Designing a minibinder against a DUF4358 domain-containing protein

The target is a bacterial DUF4358 domain-containing protein, possibly a single domain of it, with this sequence: MVLPDEFISNYYGVDVSTLDEYVFSMSETAVSAETIAILKSKDSGSTDALAASLQTVIDQKRSEMENYLPDQFQIVDKSSVHVEGNYVYLVISEHADSISQIILDGIR

The starting design is a helical minibinder of 69 residues: RNYSTLEIANLVKRYIVYGESDSPEDQEVAEFAKRLLASSDIDREAVLEEFSAAPPKLRDAVRRFFAEQ

The site spans strands carrying target E21, V23, I36 and I38, a helix carrying target S98, I99, I102 and I103, and nearby loops. Below, target residues are labeled as such, and all others belong to the binder. Every structure and binding effect here is computed rather than measured.

1. The first variant is R1->Q/I8->V/A9->P/A38->V. In helix 1, I8 rests on target I38, I103 and G106, and A9 on target V23, while R1 in the opening loop and A38 in helix 2 only graze the surface. Our model suggests that these substitutions greatly hinder recognition of the target. No reliable binding mode emerges. Proline probably disrupts helix 1, though its effect cannot be separated from the others.

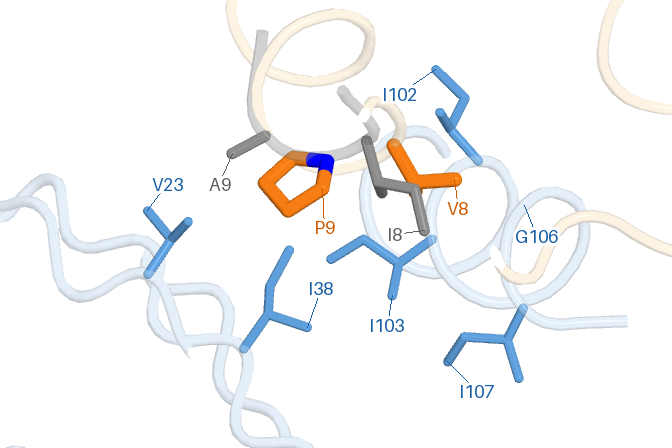
I8->V/A9->P is overlaid on the earlier pose, with old side chains gray, new ones orange, and target residues, including V23, I38 and I103, blue. Here and below, any dashes link polar atoms that lie close in one sampled model; the text follows the consensus of the predictions, so the two can differ.

2. E20->K reverses a helix 1 charge that lies near the similarly negative target E94. This binder is a weaker predicted hit than the starting design. K20 hydrogen-bonds to target Y68, but the binder sits differently, which may cost more than relieving the repulsion gains.

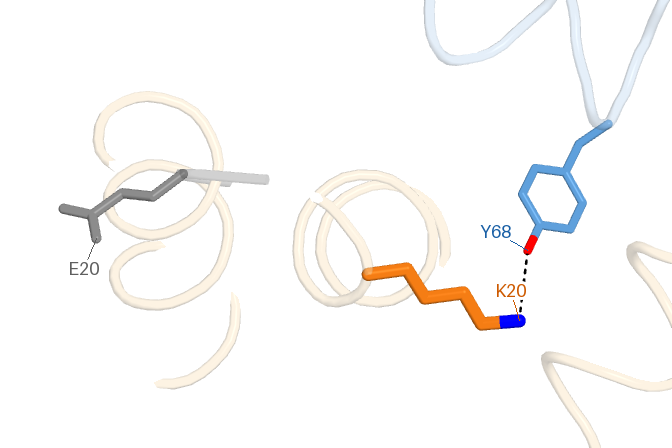
E20->K is shown near target Y68, with the old binder overlaid on the new pose.

3. Y3->L/T5->S/I8->L/A9->P revisits I8 and A9 and adds two positions. Loop residue Y3 brushes target G106, while T5 in helix 1 hydrogen-bonds to target E21 and lies against target Y22, V23 and I38. Predicted engagement of the target wanes sharply. The model cannot place the binder with confidence, and proline, which lacks the backbone hydrogen a helix uses, is again a suspect.

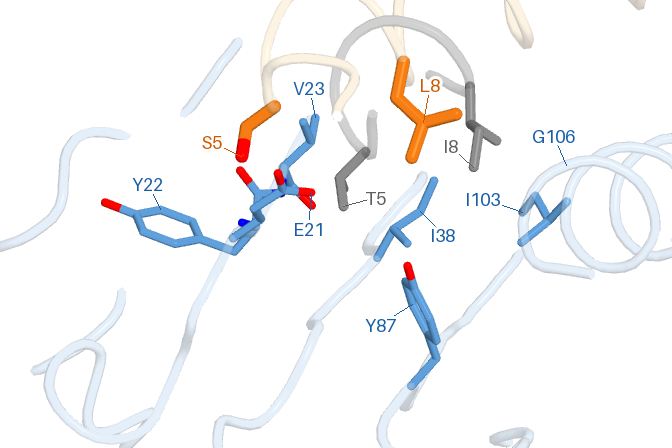
T5->S/I8->L is overlaid on the earlier pose beside target E21, V23, I38 and I103.

4. Y15->M replaces a helix 1 tyrosine that hydrogen-bonds to target S98 and covers target I99 and I102. Our model suggests that this substitution alone severely hinders recognition. No dependable complex forms, probably because flexible methionine supplies neither the broad ring nor the hydroxyl.

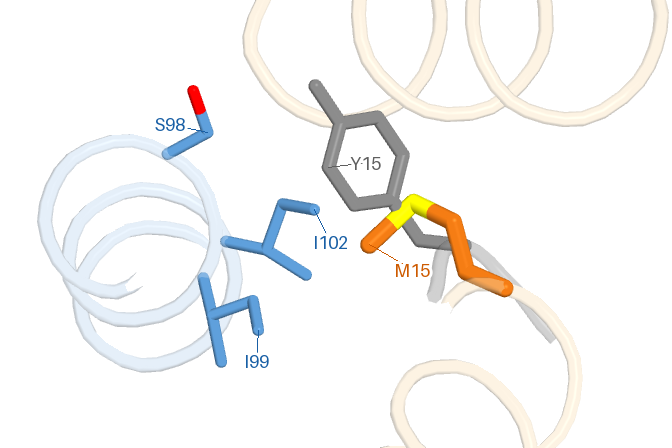
Y15->M is shown with target S98, I99 and I102.

5. Y3->H/I8->K/L37->F alters Y3 near target G106, I8 against target I38 and I103, and L37, which reaches target I102 from helix 2. The binder is a far weaker predicted hit than the starting design. Its placement is unresolved. Burying lysine's charge among isoleucines is one plausible cause.

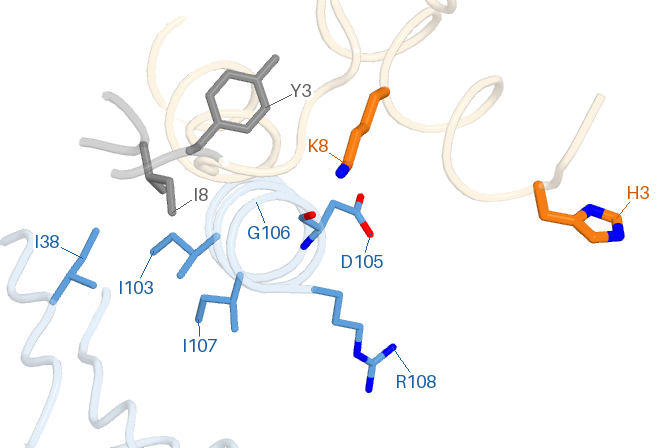
I8->K/Y3->H is overlaid on the earlier pose near target I38, I103 and G106.

6. L6->D/I8->H/L37->R changes I8 and L37 again, along with L6, a helix 1 contact for target V23. Modeled engagement falls steeply. No convincing pose remains, likely because polar or charged groups now face surfaces that hydrophobic side chains had shielded from water.

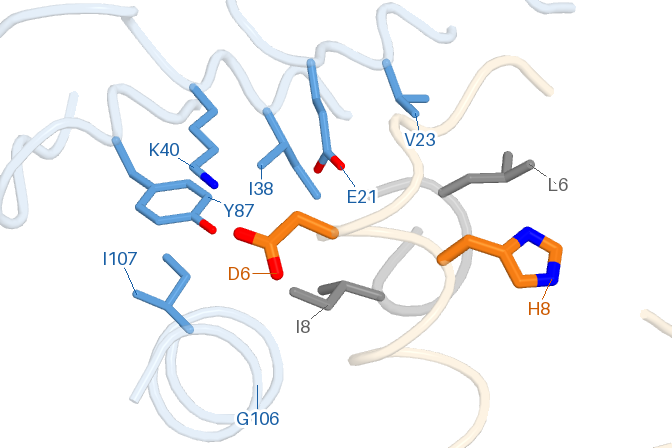
I8->H/L6->D is overlaid on the earlier pose near target E21, V23 and I38.

7. R1->D/Y3->T/Y15->W changes two loop residues that skim target G106, plus the tyrosine bonded to target S98. Our model suggests that the combination hinders recognition. W15 contacts target H95, S98, I99 and I102, but neither it nor K34 in helix 2 hydrogen-bonds to target S98, and V12 leaves target I36 and I103. The larger ring may preserve local packing while displacing its neighbors.

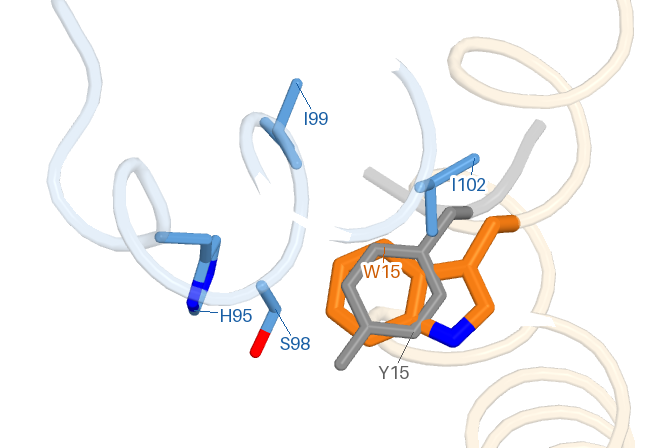
Y15->W is shown with target H95, S98, I99 and I102.

8. T5->A/A9->Q/E20->P replaces the threonine bonded to target E21, the alanine against target V23 and the glutamate near target E94. Predicted engagement drops far below that of the starting design. With no trustworthy pose, the cause is uncertain: lost contacts at position 5, crowding at 9 and backbone strain at 20 are all possible.

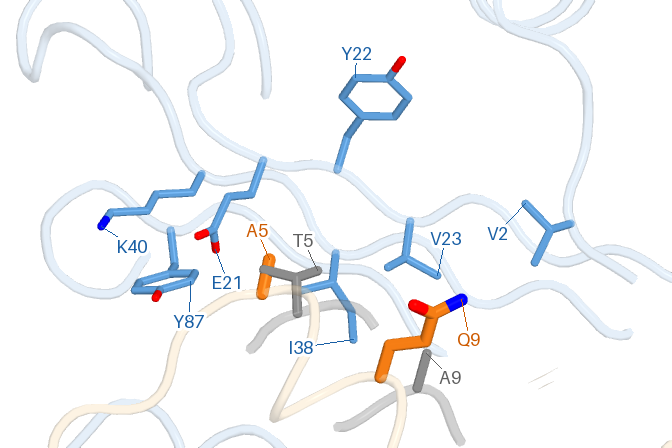
T5->A/A9->Q is shown with target E21, Y22, V23 and I38.

9. N2->K/T5->I/I16->K/A67->G changes T5 on the target's strands and I16, a helix 1 residue touching target E34 and I99. Loop residues N2 and A67 have no lasting contacts. This binder is a stronger predicted hit and becomes the best design so far, carrying all four substitutions forward. I5 keeps the backbone hydrogen bond to target E21 and extends its packing to target L39, K40 and Y87. K16 forms a salt bridge with target E34, K2 meets target I107 and R108, and Y3 gains a backbone hydrogen bond with target G106. Broader packing and charge pairing plausibly outweigh contacts lost by L6, I8 and V12, though no single substitution can take the credit.

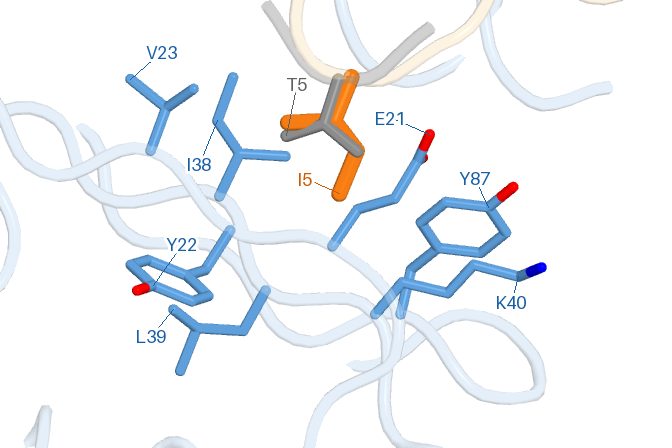
T5->I is shown with target E21, Y22, V23, I38, L39, K40 and Y87.

10. K2->E/K34->Q/E50->F/V62->I changes K2, beside target I107 and R108, and K34, which bonds to target S98 and leans on target I102. E50 in helix 3 and V62 in helix 4 make no steady contact. Our model suggests that recognition is badly hindered. The binder finds no clear position. Losing two positive charges may suit this acidic target poorly, or the other changes may disturb the fold.

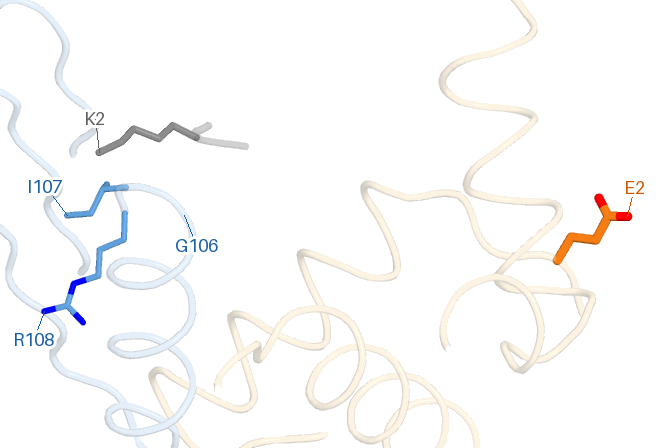
K2->E is overlaid on the earlier pose near target G106, I107 and R108.

11. K16->R replaces the lysine that pairs with target E34 and touches target I99. The binder is a much weaker predicted hit than the best design so far. There is no reliable pose to explain why. Since the charge is unchanged, arginine's larger, flat end group may fit poorly.

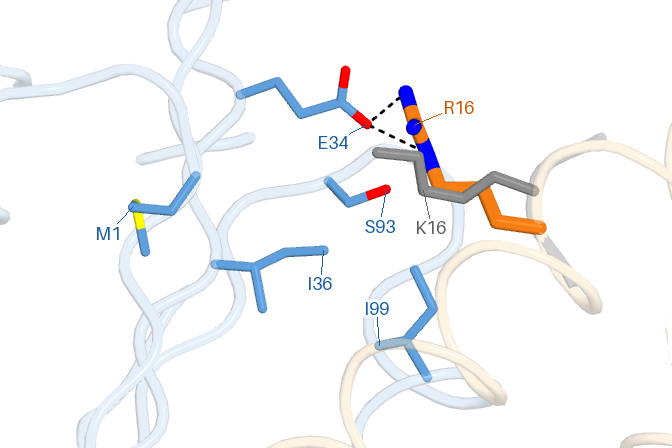
K16->R is shown with target E34, I36, S93 and I99.

12. Y15->H/E20->D/K34->A/A38->G alters both hydrogen-bond partners of target S98, along with E20, now near target E34 and H95, and A38, which skims target D105. Computed engagement wanes dramatically. The complex is poorly defined, perhaps because shorter side chains uncover target S98 and I102 while glycine loosens helix 2.

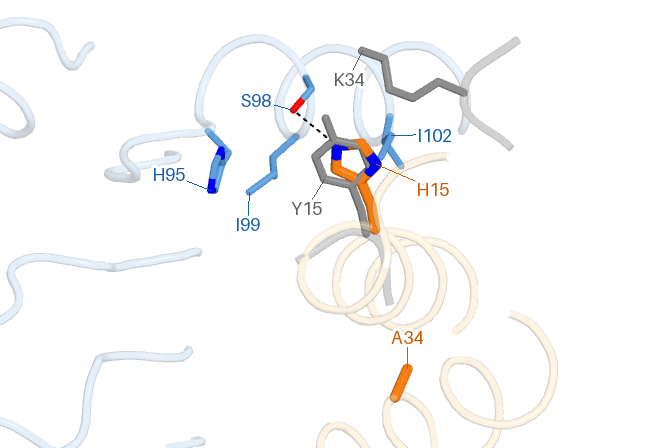
Y15->H/K34->A is shown with target H95, S98, I99 and I102.

13. E20->V replaces the glutamate lying against target H95 and close to target E34. Our model suggests that it enhances recognition, and it joins the best design so far. V20 still touches target H95, although K2 loses target R108 and K16 loses target I99. The likely benefit is removing charge repulsion while keeping local packing.

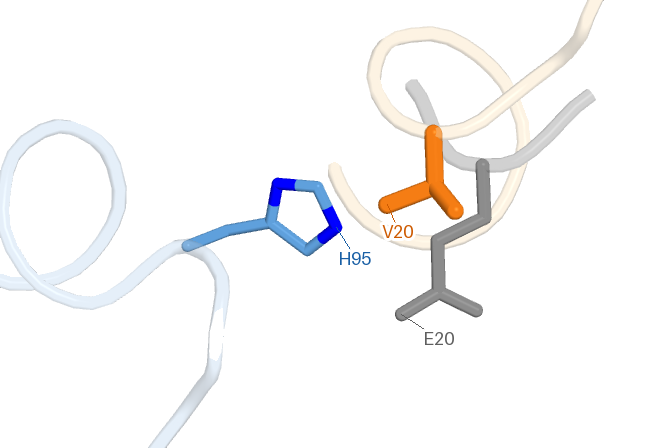
E20->V is shown with target H95.

14. A9->Q/V20->N/K34->R/L37->Q changes A9 on target V23, V20 on target H95, and K34 and L37 on target I102. This binder is a far weaker predicted hit than the best design so far. It has no credible docking arrangement. Polar amides may be poor replacements for three nonpolar contacts, but their effects are not separated.

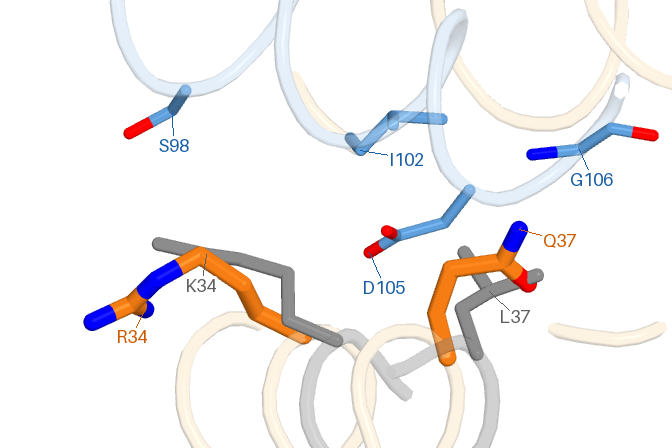
L37->Q/K34->R is shown with target S98, I102, D105 and G106.

15. L6->K/V12->I/V20->F lies entirely in helix 1. At this stage L6 has no steady partner, V12 touches only target I99, and V20 touches target H95. Predicted engagement intensifies, and all three substitutions are kept. I12 reaches target I36, I99 and I103, F20 covers target H95 and I99, and K6 makes a backbone hydrogen bond to target E21. Y15 also gains target H95. Together, the larger hydrophobic side chains probably fill the interface more completely.

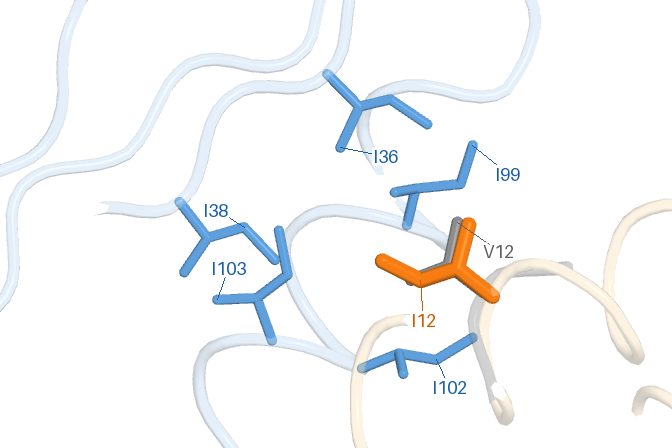
V12->I is shown with target I36, I38, I99, I102 and I103.

16. K6->R/I12->V/K34->Q/A38->S changes the lysines bonded to target E21 and S98, I12 among the target's isoleucines, and A38 near target D105. Our model suggests that this set hinders recognition. S38 gains a hydrogen bond to target D105, but the bonds from positions 6 and 34 disappear, V12 retains only target I99, and K2 leaves target I107. The new bond apparently cannot repay those losses.

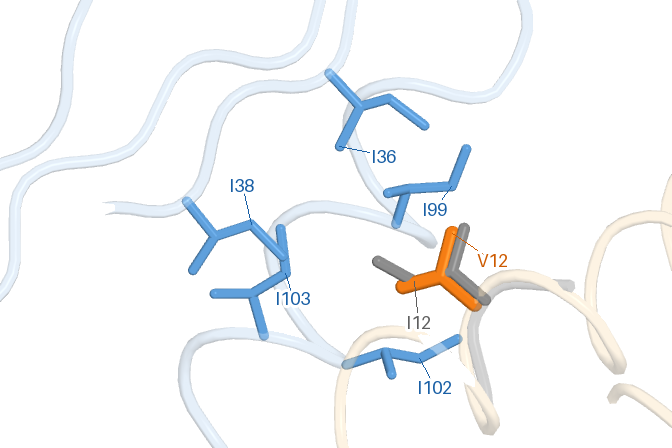
I12->V is shown with target I36, I38, I99, I102 and I103.

The best design overall is variant 15, which carries N2->K/T5->I/L6->K/V12->I/I16->K/E20->F/A67->G. It has a confidently modeled interface and is predicted to be a far better binder than the start: RKYSIKEIANLIKRYKVYGFSDSPEDQEVAEFAKRLLASSDIDREAVLEEFSAAPPKLRDAVRRFFGEQ

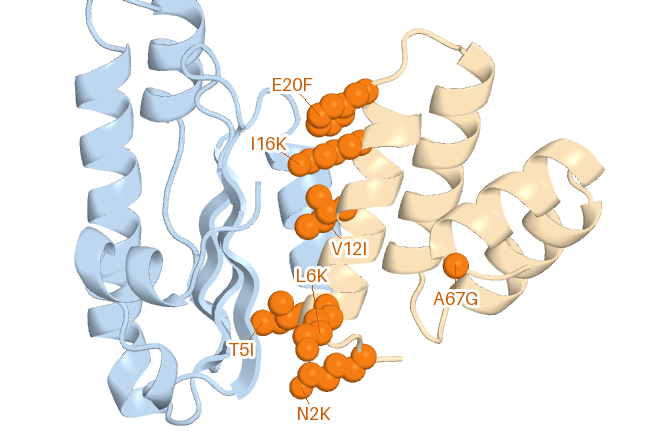
The final complex shows the target in pale blue and the binder in pale orange, with side chains that differ from the start as orange spheres.

For this target, the predictions favor a hydrophobic face along binder helix 1: I5 and a small A9 against the strands, I8 and I12 against the target's isoleucines, and a nonpolar residue such as F20 beside target H95. L37 extends that face over target I102. Around it, they favor Y15 and K34 bonding to target S98, K16 pairing with target E34, and backbone hydrogen bonds to target E21 and G106.

Single substitutions give the clearest warnings: the predictions disfavor methionine at binder position 15, arginine at 16, and glutamate or lysine at 20. Combined substitutions suggest, less certainly, avoiding proline in helix 1, glutamine at 9, polar or charged residues at 8 and 37, and the loss of K34.